# Side-chain requirements for a minibinder against ribosomal protein uS5

A surface that mixes exposed hydrocarbon with charged groups makes two demands on a binder: it must cover the nonpolar side chains closely, and it must avoid leaving the neighbouring charges buried or facing their own kind. The site studied here, on the small ribosomal subunit protein uS5 from the Patescibacteria group, posed this problem across a lysine-rich N-terminal loop, a set of β-strands and an adjoining helix. All structures and binding effects described below came from calculation rather than experiment.

Target sequence: MRKAKNYKNIKDTFETVILDISRVSRVTAGGKRLSFRVTLIVGDKSNFRVGLGIGKGKDVAQAIEKATADAQKHFITIPVKNGTIPFEVAAKEGAAQVIIKPAKEGKGVVAGGVVRSILRLGGVTNVTAKIIGRTTNSISNSRATLKALEQLAQAKPK

Starting 86-residue binder: DEEAEKYAKKFIEAFKEKLKGKELTEEEQLEIFLEIFQEFKDKIDEKLGNDVLFNLSIIFFKHLDEEGAQVFIRALIELAKEKKNQ

Computed backbone of the complex, before any changes:
Amino acid sequence: MRKAKNYKNIKDTFETVILDISRVSRVTAGGKRLSFRVTLIVGDKSNFRVGLGIGKGKDVAQAIEKATADAQKHFITIPVKNGTIPFEVAAKEGAAQVIIKPAKEGKGVVAGGVVRSILRLGGVTNVTAKIIGRTTNSISNSRATLKALEQLAQAKPK
Amino acid sequence: DEEAEKYAKKFIEAFKEKLKGKELTEEEQLEIFLEIFQEFKDKIDEKLGNDVLFNLSIIFFKHLDEEGAQVFIRALIELAKEKKNQ
Repeated sequence: MRKAKNYKNIKDTFETVILDISRVSRVTAGGKRLSFRVTLIVGDKSNFRVGLGIGKGKDVAQAIEKATADAQKHFITIPVKNGTIPFEVAAKEGAAQVIIKPAKEGKGVVAGGVVRSILRLGGVTNVTAKIIGRTTNSISNSRATLKALEQLAQAKPK
Repeated sequence: DEEAEKYAKKFIEAFKEKLKGKELTEEEQLEIFLEIFQEFKDKIDEKLGNDVLFNLSIIFFKHLDEEGAQVFIRALIELAKEKKNQ
């Protein structure tokens, strides 16, 4: 019997959103060699932390485990106050561009795509955001989102 | 791969049948997932099993709501941890 029953006792499980699962194959003298790459976002809502991770493995489970660990190494802390961010920020990552604005209590997370997921995972409860760049690439939009959120921690309060 | 897709569909059918008519917690669903996957894994080689897992991943992340996706992610992380301990 595997450790299935121990899953009920896992205490500090972070939340995760998969951004991409890719299967990479290459042909060698010994035949097809397969590996899997996963890109994901991990969030720690209680501490307002989020991170993006990338992992590779011989199967998807290994790739996810590695990507999860990688994301945790790159956690950033969102300066959440009263469920929202202190001021409007925007950032670019290549063709990706995201803008994130504070919102009043009760507004919820009004955002599209992966930006909504990142904000929820980071424990933000009242915020608006929009993808204004031309790309639909979830990884690029996620990087732009994290870059914008990092500006909050580094900027002077108003 | 057609064979991996066939096994992934069988897995989904078995999973749905185990959940049919029941209100189960995330932990209970996780246990069922891992039990079924181990049973399938015991019947196929590692290479095919990796392809089945990839096909399951595509199905789950394309078509599951947020709650279902979290159960699947937790299952995969536990599978990877168990491989490390062997």

The binder approached the target with helices 2, 3 and 4. A script chose the changes, all of them in the binder, and each mutant was compared with its parent, the best design up to that point.

## Around the N-terminal loop

E78Y was predicted to improve binding and became the parent. In helix 4, the glutamate had rested against target Y7, whereas the tyrosine reached both Y7 and I10. Helix 2 also engaged these two residues through binder L30 and E31, and binder F61 gained target L19, although binder L53 lost target A61. An aromatic ring probably suited this nonpolar stretch of the loop better than a carboxylate.

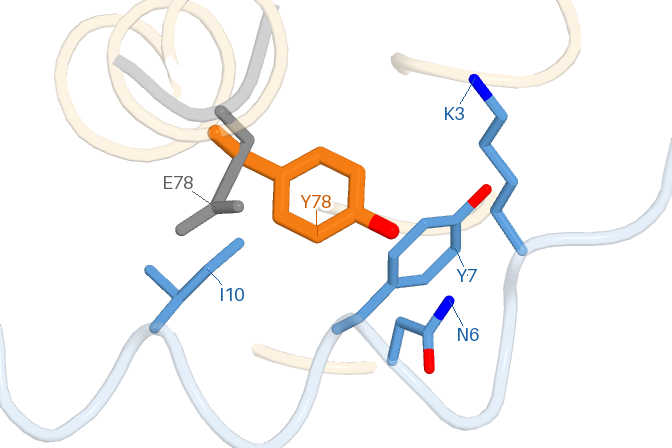
E78Y beside target K3, N6, Y7 and I10, with the old side chain in gray, the new one in orange and target residues in blue. Only one of the repeated predictions is pictured each time, with dashes for its possible hydrogen bonds; the text counts only contacts that most of the models share.

I36V left the ranking essentially unchanged and was not retained. Neither side chain at this helix 2 position made steady contact with the target, so removing one carbon presumably mattered little.

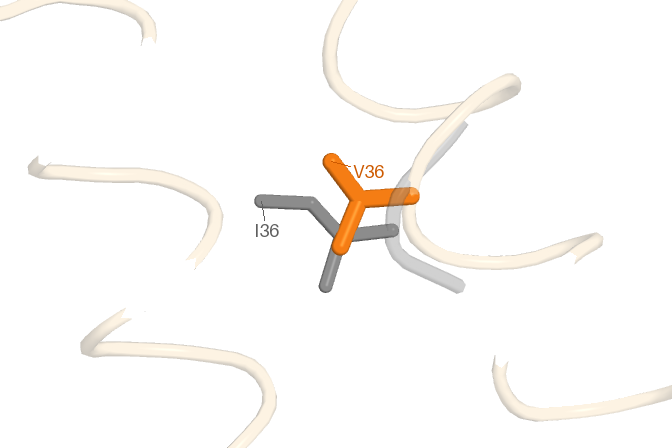
I36V, with no target residue near enough to be drawn.

E27Q+N50L+E82Y ranked far lower, and its complex could not be modelled with confidence. In the parent, E27 of helix 2 had touched target K8 and formed a salt bridge with K11, N50 of helix 3 had lain against target D59, and E82 of helix 4 had no stable partner. Removing a charge pair or setting leucine beside an acid could each have been costly, but the three effects could not be separated.

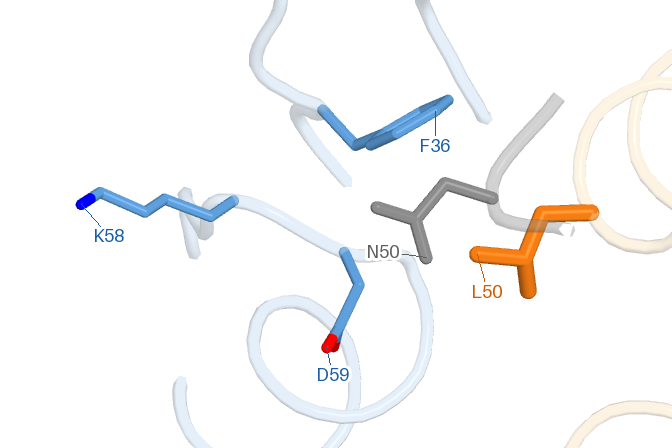
N50L near target F36, K58 and D59.

E82K was predicted to impair binding, and the parent stood. Neither glutamate nor lysine held a steady contact here, so the contacts did not explain the cost of this charge reversal.

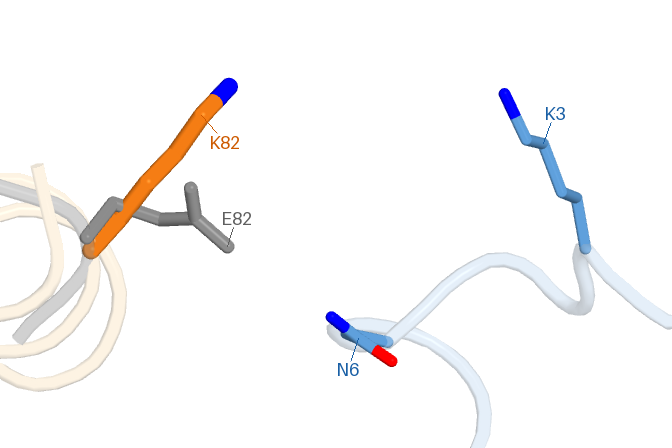
E82K near target K3 and N6.

## The strands and their borders

Q70N also ranked below the parent, with an uncertain binding geometry. The glutamine, in helix 4, had packed against target E15 and hydrogen-bonded to the backbone of strand residue T16. Asparagine carries the same amide on a side chain one carbon shorter, and may have been unable to reach that backbone.

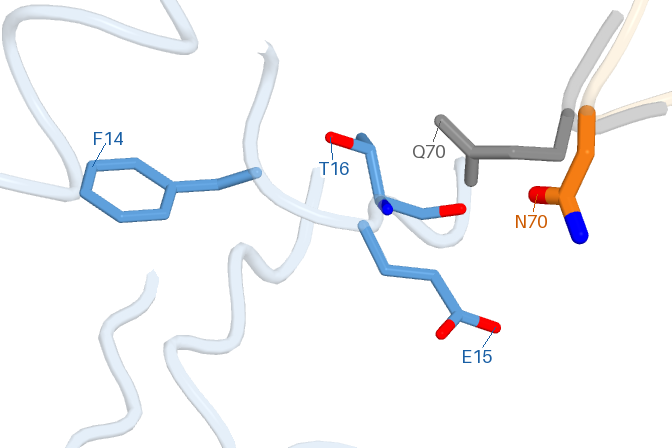
Q70N beside target F14, E15 and T16.

For F54E, the prediction was a severe loss of binding. From helix 3, the phenylalanine had contacted target I21, S22, R23, F36 and V60, while the mutant yielded no reliable arrangement of the two chains. Although R23 offered a positive charge, the patch was mostly hydrophobic, and exchanging a ring for a carboxylate probably sacrificed packing and incurred a desolvation penalty.

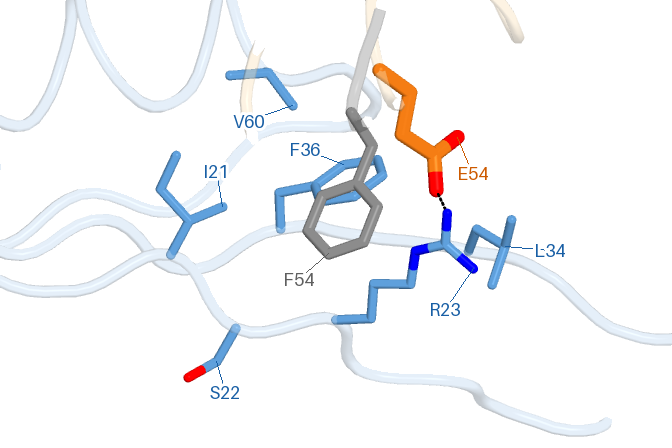
F54E among target I21, S22, R23, L34, F36 and V60.

E27N ranked level with the parent and was set aside. The salt bridge to target K11 disappeared, and the asparagine only grazed target Y7, I10 and K11. Meanwhile, binder R74 gained a hydrogen bond to the backbone of target I10 and a contact with T13. The bridge was therefore either of little value or offset by these gains.

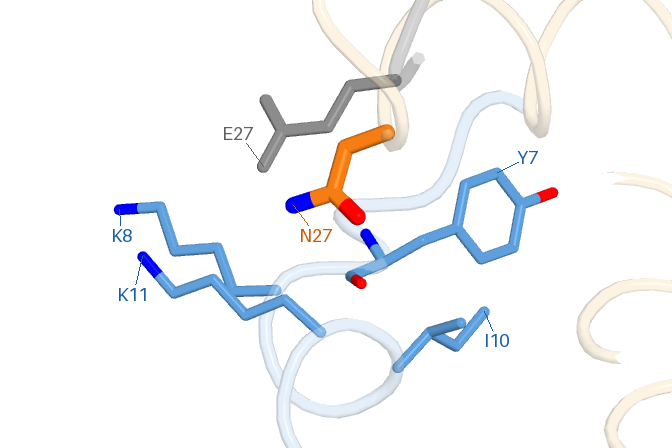
E27N near target Y7, K8, I10 and K11.

E31V+F54W+Y78D was predicted to impair binding greatly, and the binder could no longer be placed reliably. The three original residues had touched target Y7, the hydrophobic strand patch, and the Y7/I10 pair, respectively. Tryptophan may have been too bulky, and aspartate returned an acid to the position where tyrosine had outranked one, but no single change could be blamed.

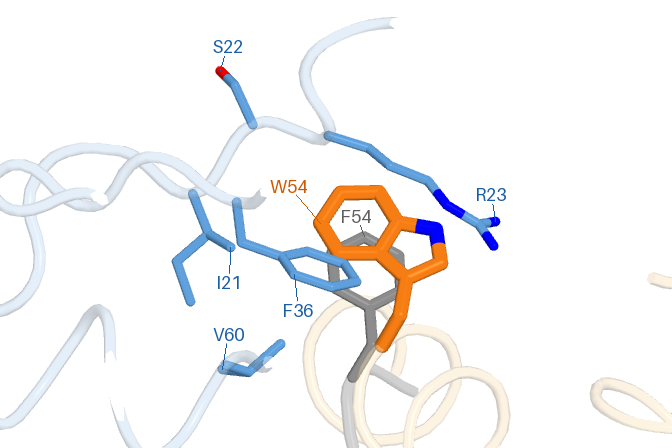
F54W among target I21, S22, R23, F36 and V60.

F54Y made no appreciable difference to the ranking, so phenylalanine stayed. Tyrosine preserved the contacts with target I21, R23, F36 and V60, losing only S22. Taken with F54E, this suggested that the patch favored an aromatic ring and could accommodate an added hydroxyl.

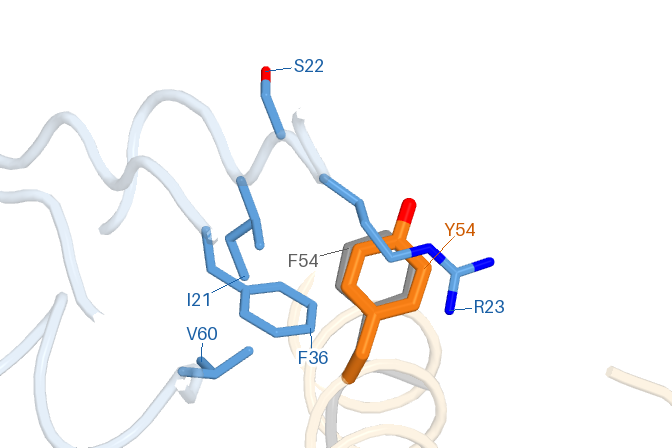
F54Y among target I21, S22, R23, F36 and V60.

L34G+F54L+Y78F fell far below the parent and gave no trustworthy model of the complex. Glycine removed a side chain that had touched target Y7 and may have destabilized helix 2. Leucine offered the strand patch a smaller, nonaromatic surface, and phenylalanine lacked the hydroxyl of the tyrosine beside target Y7 and I10. Their individual contributions remained unknown.

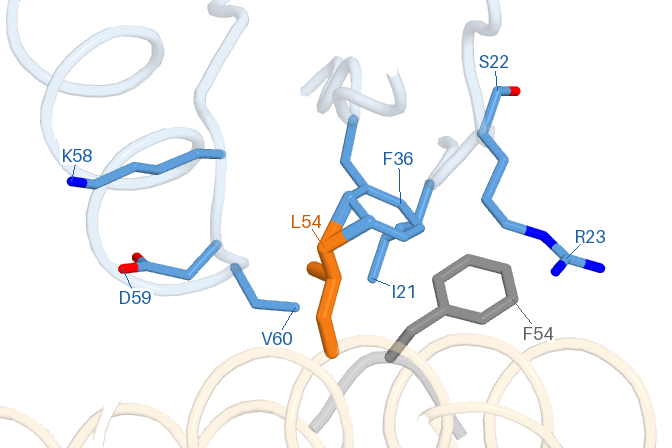
F54L near target I21, S22, R23, F36, K58, D59 and V60.

## The face of the target helix

E31R+L76F+E82P ranked about the same as the parent and was not adopted. Arginine kept the contact with target Y7, and proline, like the glutamate before it, had no steady partner. In helix 4, F76 added target V60 to the A61 and I64 contacts of leucine. Binder E66 gained target V17 and S117, but the salt bridges from binder K83 and K84 to target D59 and E65 were lost. Gains and losses may have cancelled.

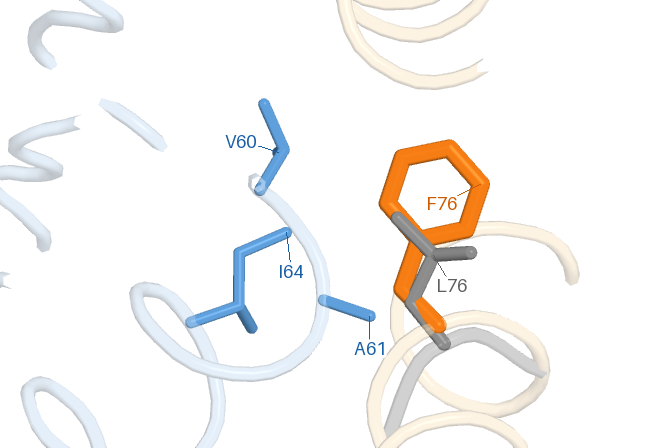
L76F against target V60, A61 and I64.

L76M was predicted to improve binding substantially, and this mutant took over as parent. Methionine touched the same target residues as leucine, A61 and I64, while neighbouring binder I77 shifted from target I64 to E65. That I77 contact with E65 had also appeared in mutants of unchanged rank, so the contacts alone did not account for so large a gain. A flexible, unbranched side chain may simply have fitted the helix surface more closely.

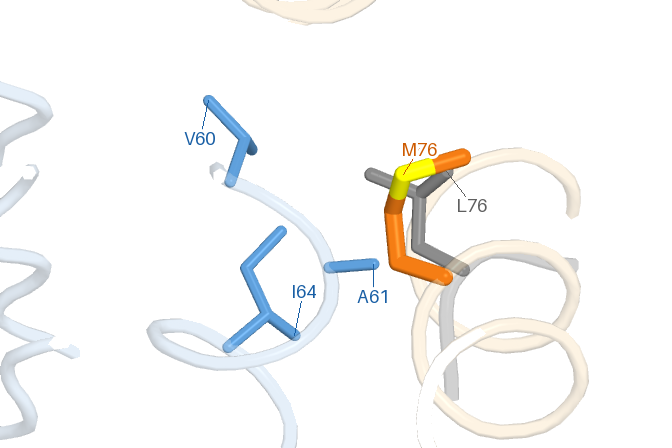
L76M against target V60, A61 and I64.

## The flanks of the hydrophobic surface

Q38E neither raised nor lowered the ranking appreciably and was dropped. The glutamine in helix 2 had no lasting target contact, and the glutamate merely brushed target K5. Opposite charges that met so loosely, probably surrounded by water, appeared to contribute little.

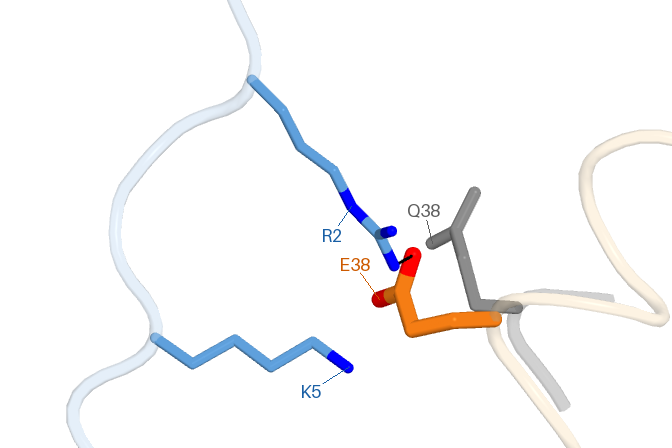
Q38E near target R2 and K5.

E31K+E35D+F61L ranked higher, and all three changes passed into the new parent. In helix 2, K31 maintained the contact with target Y7, while D35 packed against and hydrogen-bonded to that tyrosine, where E35 had made no steady contact. In helix 3, L61 touched target I18 and I21, whereas phenylalanine had lain along I18, L19 and D20. Binder K81 also gained target E65, and binder R74 lost target I10. Both the new hydrogen bond and the aliphatic packing were plausible sources of the gain, but neither was tested alone.

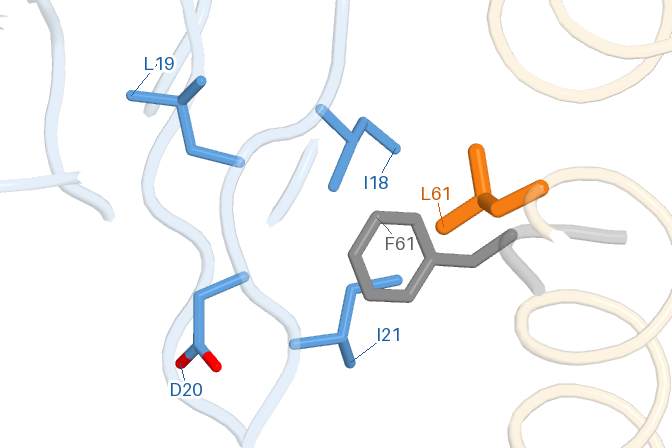
F61L beside target I18, L19, D20 and I21.

With N50E, predicted binding weakened, and the change was rejected. Asparagine had packed against target D59, while glutamate made only glancing contact with target F36 and K58. Repulsion between the two carboxylates was a likely reason, consistent with a preference for a neutral amide here.

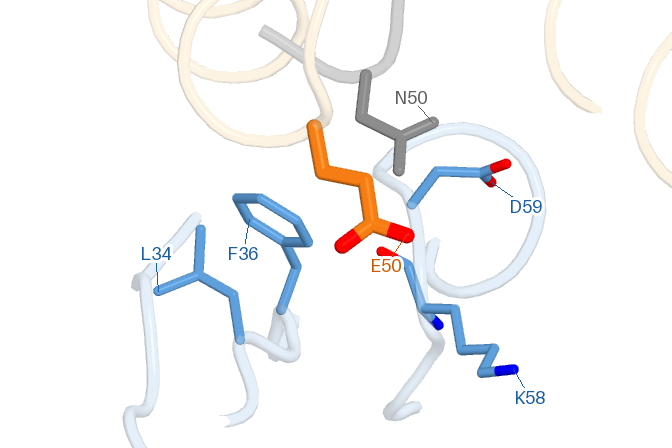
N50E near target L34, F36, K58 and D59.

E39D+S57I+E66V ranked much lower than the parent. In helix 2, D39 lost a faint contact with target R2. In helix 3, I57 packed against target V60, which serine had only skimmed. In helix 4, valine relieved the like-charge approach of E66 to target E15 but gave up its salt bridge with target R120. Binder I58 gained target I21, yet binder D35 and N50 lost their partners, Y7 and D59. The added hydrophobic packing apparently did not compensate for the lost polar interactions, although the responsible change was not isolated.

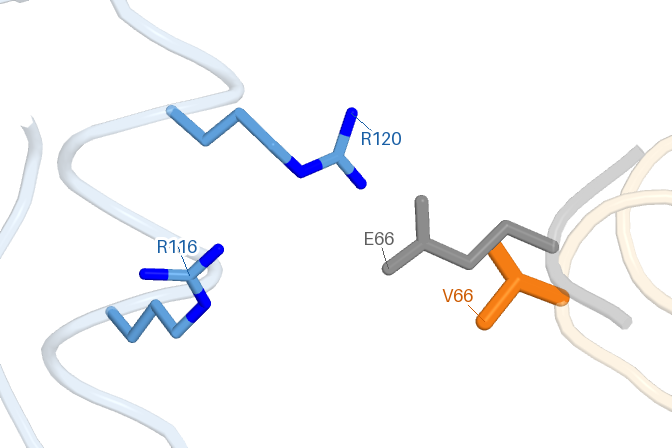
E66V near target R116 and R120.

L19I had no clear effect on the ranking and was not kept. This helix 1 position had no steady target contact with either isomer. A salt bridge appeared between binder E82 and target K5, without any predicted benefit.

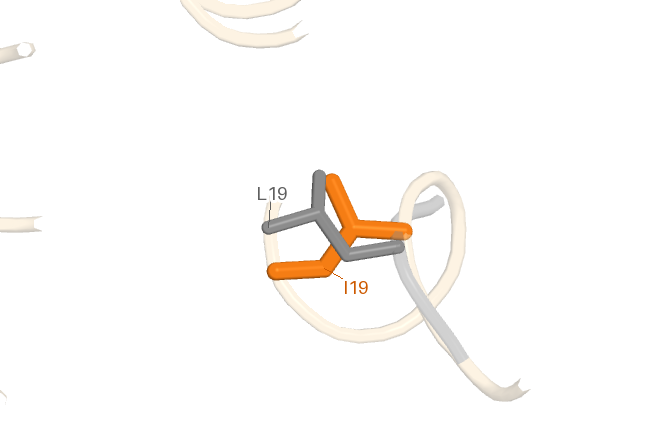
L19I, with no target residue close enough to be shown.

## What the site favored

The best design carried E31K+E35D+F61L+L76M+E78Y. It ranked far above the starting binder, and its interface was predicted with confidence.

Final sequence: DEEAEKYAKKFIEAFKEKLKGKELTEEEQLKIFLDIFQEFKDKIDEKLGNDVLFNLSIIFLKHLDEEGAQVFIRAMIYLAKEKKNQ

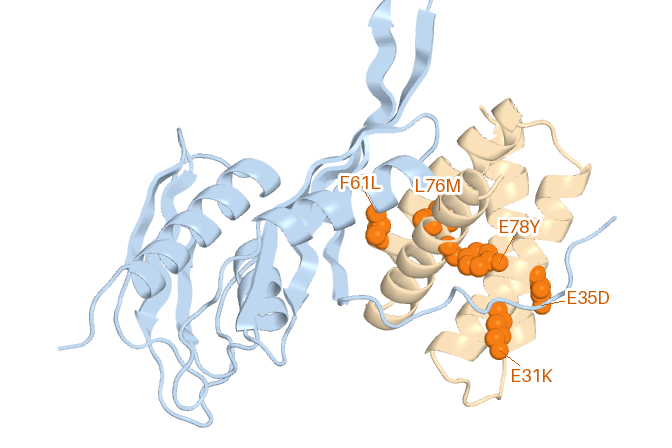
The final complex, with the target in pale blue, the binder in pale orange and side chains that differ from the start as orange spheres.

The predictions favored a nonpolar anchor on each part of the site: phenylalanine or tyrosine at binder position 54 over target I21, F36 and V60, methionine at 76 against target A61 and I64, and tyrosine at 78 against target Y7 and I10. Binder K31, D35 and L61 were favored as a set, the first two meeting target Y7 and the third covering target I18 and I21.

Around these anchors, the predictions favored a glutamine at binder position 70, long enough to reach the backbone of target T16, and a neutral asparagine at 50 beside target D59. The best model also retained salt bridges from binder D51, E66, K83 and K84 to target R23, R120, D59 and E65, respectively, though their separate worth was not established. The changes to avoid were an acid at binder position 50 or 54, a shorter amide at 70 and a lysine at 82. Conservative substitutions away from the interface, and loose charge pairs at its edge, offered no predicted advantage.